A nanobody against a bacterial DUF3108 protein

A tryptophan sits on one strand of this target, its broad ring surrounded by leucines and isoleucines. The protein is a bacterial DUF3108 domain-containing protein, and the binder is a nanobody. Every structure and binding verdict here is computed, not measured.

Target sequence: MNFFGTVILKVIGKEKIAGREGFVCQLFQPDEEDKMIAEWIIDPDLALPLRIKIFGDNELQVQIELVKYMQY

Starting nanobody: QVQLVESGGGLVQAGGSLRLSCAASGSIFSSSILGWYRQAPGKQRELVAAIFPDGSTYYADSVKGRFTISRDNAKNTVYLQMNSLKPGDTAVYYCNLIYPTVTPFDNYWGQGTQVTVSS

This is the structural model for those sequences.
């Protein structure tokens, strides 16, 4: 399954993770806007996502948190 | 792969205005998060403004009401309109592009343009 390519990003709110506020962004494929393929929480101060969730068949498949990166 | 070129910096009197531009190469601009950051001598780089593909914007408290970020997807260019400039706005201003992919994302930075605000 290849998720590389153009995606549609929608900002739906803000959320705090480990004391940092980030924008909650939903990612969709262009022709499937009713099926979220990923959710980012992006910290604009760091220019980095704090959390990435990847979905398949409407179920969470992968969750990555970058808290360990930030502790350095 | 993506190159970002800032322009529009310079020397300006306090109270004046400048408009920064950042032109991006390639085809991913319209899907990307664009940001302006600044770094003054001896300080850490800080966010000034960001604009998301859906048009949502974010501003640092220190610039709200004075600076406006905008984008022109047809020209692959993001802008920062800086009004009511203060000596404390003196810094090198950097353009940033984040291309959201499921895995991995890509993060690009420009070389920077100097803004100097004299009192």
């Amino acid at each position: 399954m290849n998720f590389f390519g153009t995606v549609i990003l929608k900002v739906i709110g803000k959320e705090k993770i480990a004391g940092r506020e980030g924008f909650v962004c939903q990612l969709f494929q262009p022709d499937e806007e009713d099926k979220m393929i990923a959710e980012w929480i992006i910290d604009p101060d760091l220019a980095l996502p704090l959390r990435i969730k990847i979905f398949g068949d409407n179920e969470l498949q992968v969750q990555i948190e970058l808290v360990k990166y930030m502790q350095y | 792969q993506v190159q970002l070129v800032e322009s529009g910096g310079g020397l300006v009197q306090a109270g004046g205005s400048l408009r920064l531009s950042c032109a991006a190469s390639g085809s991913i601009f319209s899907s990307s998060i664009l940001g302006w950051y600044r770094q003054a001598p001896g300080k850490q780089r800080e966010l000034v403004a960001a604009i998301f593909p859906d048009g949502s914007t974010y501003y640092a408290d220190s610039v709200k009401g004075r600076f406006t970020i905008s984008r022109d997807n047809a020209k692959n260019t993001v802008y920062l309109q800086m009004n009511s400039l203060k000596p404390g706005d003196t810094a090198v201003y950097y353009c940033n592009l984040i291309y959201p992919t499921v895995t991995p994302f890509d993060n690009y930075w420009g070389q920077g343009t100097q803004v100097t605000v004299s009192s």

Numbering runs sequentially along each chain, with no antibody scheme. The tryptophan is target W40, which the nanobody reaches with CDR3, while CDR2 lies against target V11 and F23. Each trial mutates the incumbent, the best nanobody so far.

Trial 1. P53F and D54E change CDR2, where P53 touches target L9 and D54 hydrogen-bonds to target V11's backbone. F105S removes a CDR3 ring from target W40, L48 and P49. The predicted call: binding is down. No reliable complex emerges, and the blame cannot be divided.

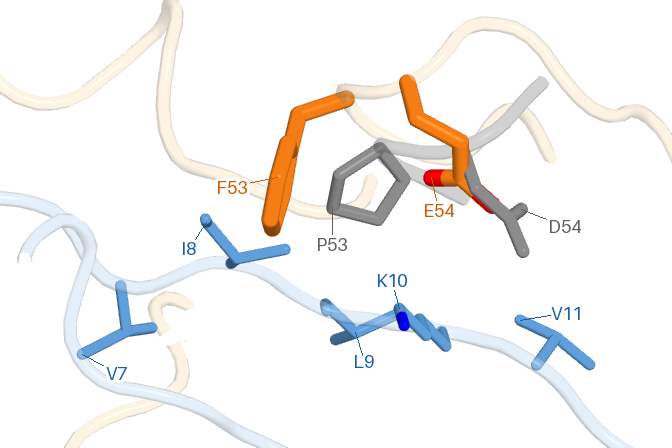
D54E and P53F near target L9, K10 and V11, with old side chains gray, new ones orange and target residues blue. Throughout, dashed lines are the polar contacts of just the one model drawn; the text goes by what most predictions agree on, which may be fewer bonds.

Trial 2. F52M replaces the CDR2 phenylalanine resting on target V11, F23 and C25. In simulations, the variant is predicted to bind less favorably than the incumbent. Its placement is uncertain; flexible methionine may be a poor substitute for a flat ring.

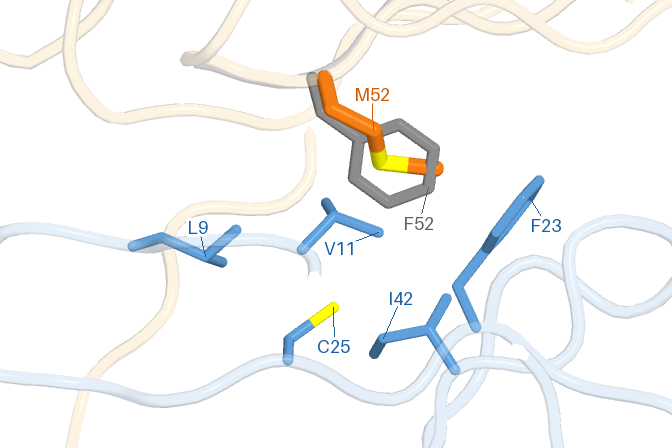
F52M beside target V11, F23 and C25.

Trial 3. P100V, V102I and P104G all alter CDR3. P100 touches target L9 and W40, V102 touches target F3 and I54, and P104 has no steady partner. The set is predicted to be neutral for binding. I102 adds target V7 and I37, but V100 loses L9, so gains and losses may cancel. The incumbent stays.

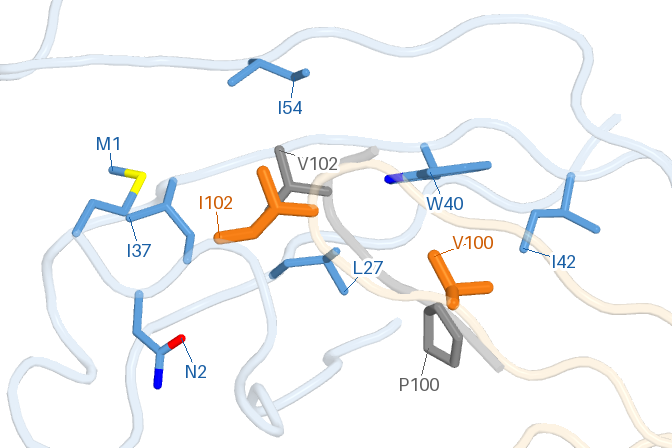
V102I and P100V near target I37, W40 and I54.

Trial 4. P53Y enlarges the CDR2 residue on target L9. In CDR3, I98V trims a side chain on target W40 and A47, and P104Y adds bulk where there is no steady contact. Engineered into the incumbent, they are predicted to loosen binding. Without a dependable structure, crowding and lost packing are both plausible.

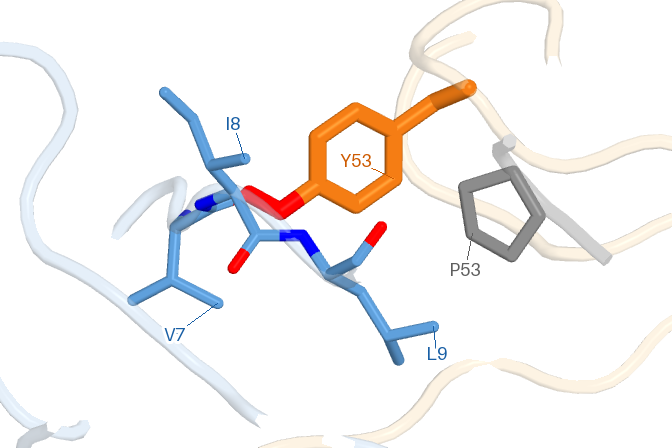
P53Y beside target V7, I8 and L9.

Trial 5. F52A strips the ring from target V11, F23 and C25. The computed call: binding is down. The model cannot settle the complex, probably because a methyl group leaves this hydrophobic patch uncovered.

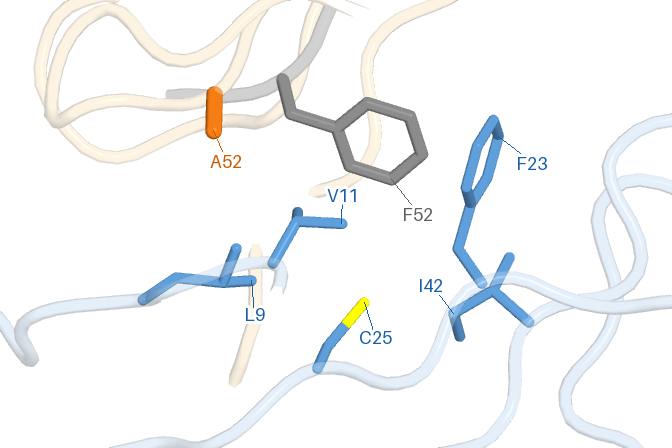
F52A beside target V11, F23 and C25.

Trial 6. I33S makes a CDR1 contact with target L9 and I42 polar, S56M lengthens a CDR2 residue on target V11, and F105L replaces the ring on target W40, L48 and P49. The simulated variant is expected to bind less favorably than the incumbent. No clear arrangement appears, though reduced hydrophobic packing at 33 or 105 could explain the drop.

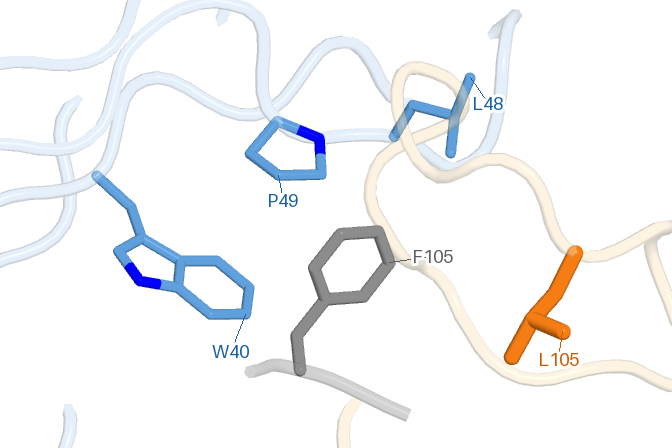
F105L near target W40, L48 and P49, with the variant laid onto the earlier design's pose.

Trial 7. D54P changes the residue bonded to target V11's backbone, I98L reshapes the contact with target W40 and A47, and T101I replaces a CDR3 threonine grazing target F4 and W40. Together they are expected to be detrimental to binding. The docking is uncertain; losing aspartate's hydrogen bond is one possible cause.

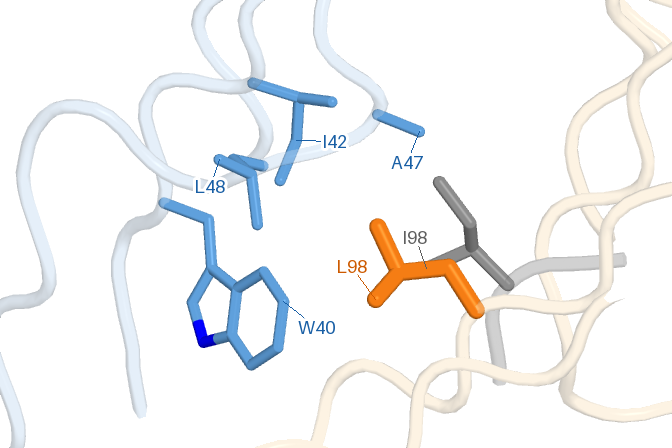
I98L near target W40, I42 and A47.

Trial 8. Y58E puts a charge in place of the CDR2 ring on target F23 and P44. The mutation is predicted to preserve binding. E58 keeps F23 but loses P44, suggesting this ring is dispensable here. The incumbent stays.

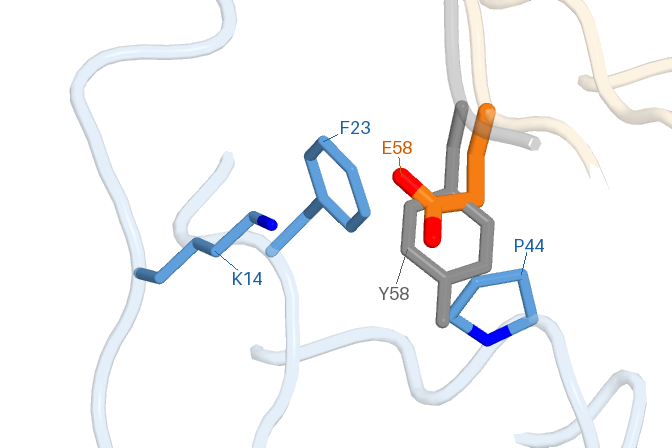
Y58E near target K14, F23 and P44.

Trial 9. F52L offers target V11, F23 and C25 a branched aliphatic side chain. The predicted call: binding is down. Like methionine and alanine, leucine yields no trustworthy complex, so the patch seems to need phenylalanine's size or flatness beyond mere hydrophobicity.

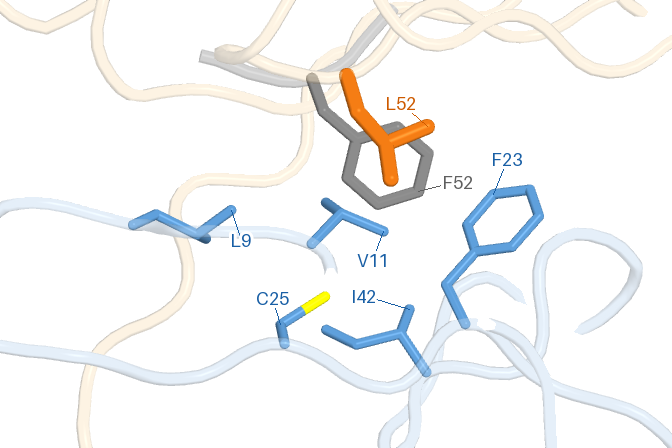
F52L beside target V11, F23 and C25.

Trial 10. S31D charges a CDR1 residue brushing target T6 and V7, P104L replaces a proline without a steady partner, and F105Y adds a hydroxyl to the ring on target W40, L48 and P49. In simulations, this variant is predicted to bind less favorably than the incumbent. Its orientation is unresolved, and no single cause stands out.

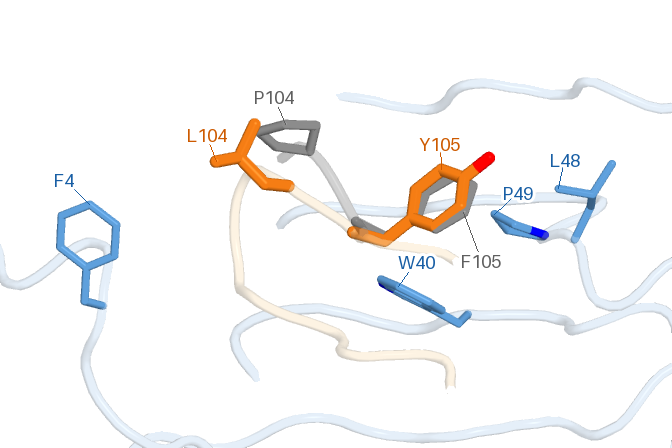
F105Y and P104L near target W40, L48 and P49.

Trial 11. S56T adds a methyl beside target V11, P100L replaces the proline on target L9 and W40, and V102P changes the contact with target F3 and I54. The combination is predicted to be highly beneficial for binding, and becomes the incumbent. T56 adds target F23, L100 adds target L27 and I42, and P102 shifts to target I37. Binder Y58 now hydrogen-bonds to target D45, and binder T101's backbone to W40. Fuller packing and a reshaped CDR3 may both contribute, but no mutation is isolated.

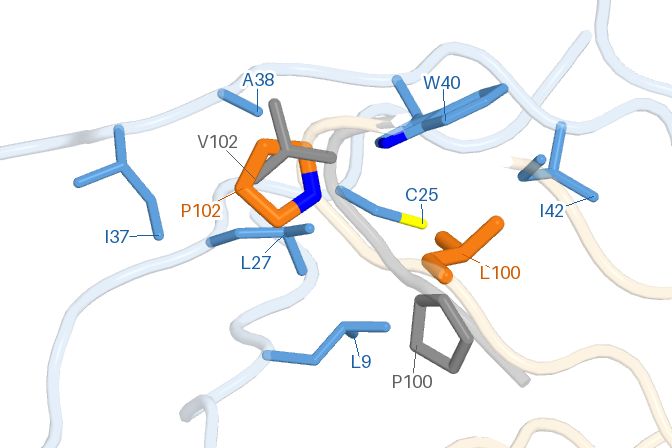
P100L and V102P among target L9, L27, I37, W40 and I42.

Trial 12. Y99W replaces a CDR3 tyrosine hydrogen-bonded to target G5's backbone. Built into the incumbent, it is expected to preserve binding. W99 lies against G5 instead, perhaps trading the bond for comparable packing. Y99 stays.

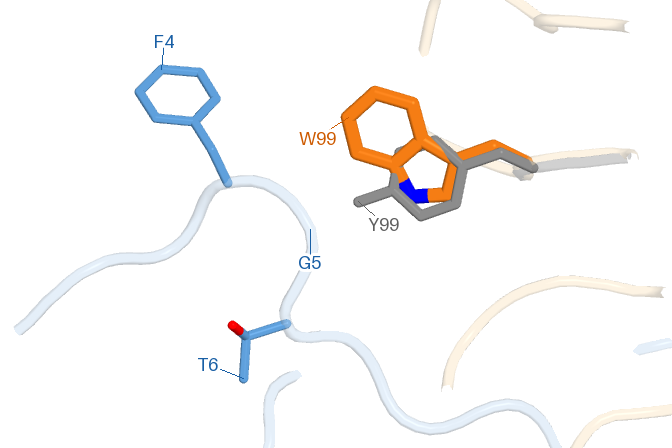
Y99W beside target F4, G5 and T6.

Trial 13. D54S shortens the residue bonded to target V11, L100I moves a branch point amid target L9, L27, W40 and I42, and F105W enlarges the ring on target W40 and P49. The computed call: binding is sharply down. No convincing complex forms, perhaps because both contact regions are disturbed at once.

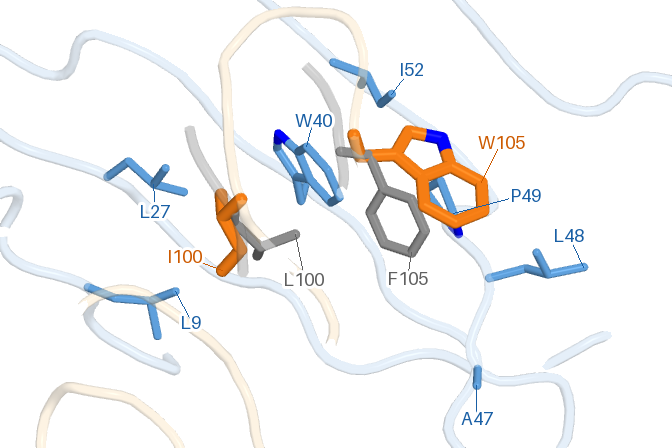
L100I and F105W near target L27, W40 and P49.

Trial 14. L100F alone puts a ring where leucine meets target L9, L27, W40 and I42. The simulated variant is predicted to bind more favorably and becomes the incumbent. F100 touches target F3, L27, A38 and W40, while binder I33 and I98 gain contact with W40 and binder P104 with target I52. Better packing around the tryptophan apparently outweighs losing T101's hydrogen bond.

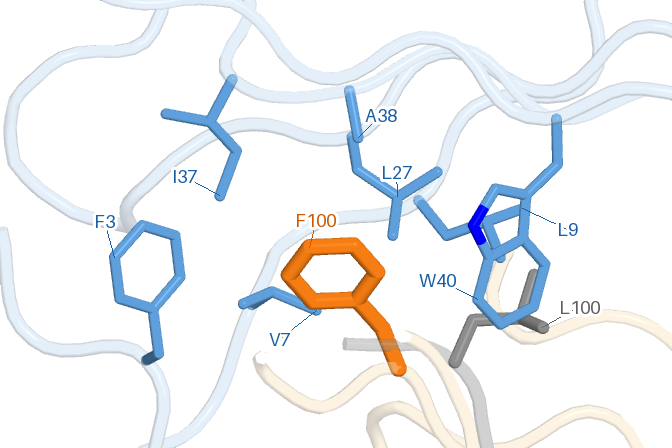
L100F among target F3, L27, A38 and W40.

Trial 15. S30K and S31V change CDR1, where S30 skims target T6 and S31 rests on target T6 and V7. D54M replaces the aspartate that touches target K10 and bonds to V11's backbone. The set is expected to be very detrimental to binding. The fit is undetermined, but methionine's side chain can neither keep that bond nor complement lysine's charge.

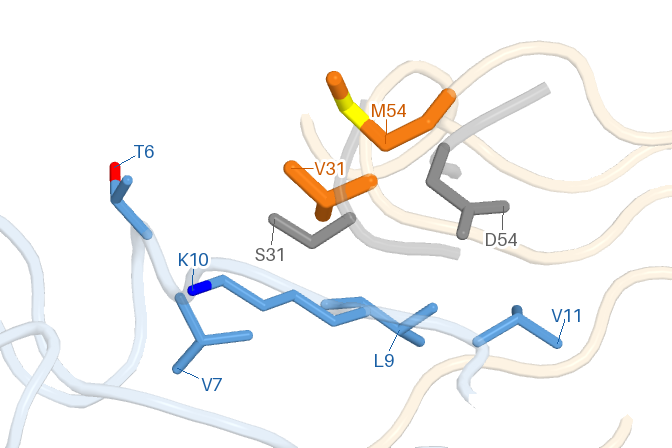
D54M and S31V near target T6, V7, K10 and V11.

Trial 16. S31Q lengthens the residue on target T6 and V7, T56A trims the one on target V11 and F23, and P102F replaces the proline on target F3. Added to the incumbent, they are predicted to loosen binding greatly. With no credible structure, crowding, lost packing and altered loop shape all remain possible.

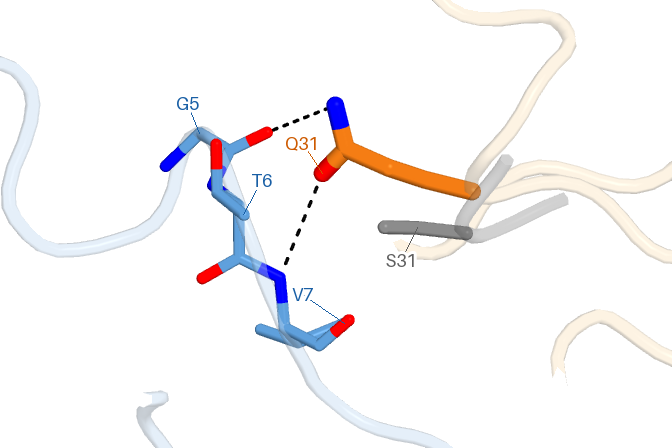
S31Q beside target G5, T6 and V7.

Trial 17. I28T changes a CDR1 residue barely reaching target F4, F100L restores leucine amid target F3, L27, A38 and W40, and P104S replaces the proline on target I52. The predicted call: binding is up, making this the incumbent. T28 has no steady contact, and S104 only grazes W40. L100 meets target W40 and I42, P102 gains target I37 and A38, and T101's backbone bond to W40 returns. Since leucine alone trailed phenylalanine, the gain probably depends on the accompanying mutations, perhaps through a resettled CDR3.

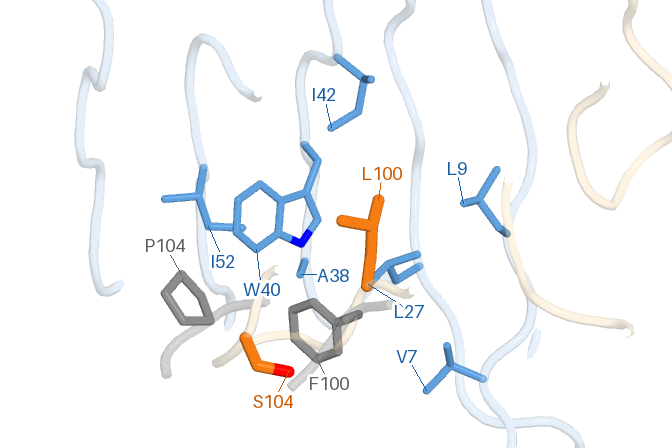
F100L and P104S near target W40, I42 and I52.

Trial 18. P102I replaces the CDR3 proline on target F4, I37 and A38. In simulations, the variant is expected to bind less favorably than the incumbent. I102 keeps I37 and reaches target I54, but loses F4 and A38. Isoleucine was tolerated in trial 3, so proline's rigidity may suit this remodelled loop in particular.

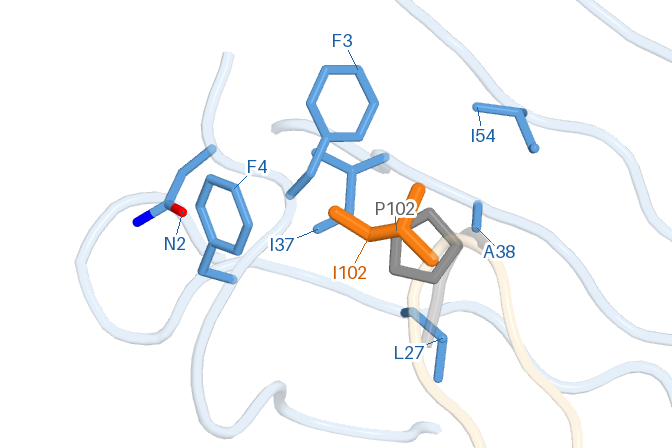
P102I near target F4, I37, A38 and I54.

The best design overall comes from trial 17. It carries I28T, S56T, P100L, V102P and P104S, and is predicted to bind far better than the start, with a confidently modelled interface.

Final nanobody: QVQLVESGGGLVQAGGSLRLSCAASGSTFSSSILGWYRQAPGKQRELVAAIFPDGTTYYADSVKGRFTISRDNAKNTVYLQMNSLKPGDTAVYYCNLIYLTPTSFDNYWGQGTQVTVSS

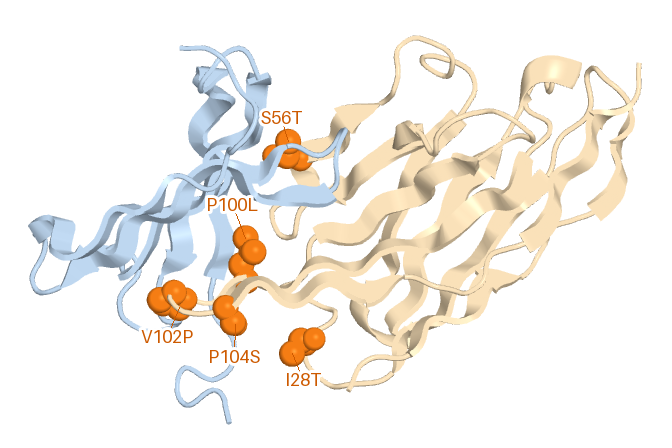
The final complex, with the target pale blue, the binder pale orange and side chains differing from the start as orange spheres.

The predictions favor hydrophobic coverage of two target patches. Against target V11, F23 and C25, keep binder F52, with T56 alongside. Around target W40, they favor leucine or phenylalanine at binder position 100, depending on its neighbors, and proline at 102. Binder positions 58 and 99 look more forgiving.

They also support keeping binder D54 for its bond to target V11's backbone, and I33, P53, I98 and F105 for nonpolar packing, although these were changed only in combinations. Binder Y37 and N107 bond to the target's backbone at P44 and A47, but went untested. Avoid non-aromatic replacements at 52 and isoleucine at 102 in the final loop, and be wary of enlarging S31, since every combination that did so was predicted to bind worse.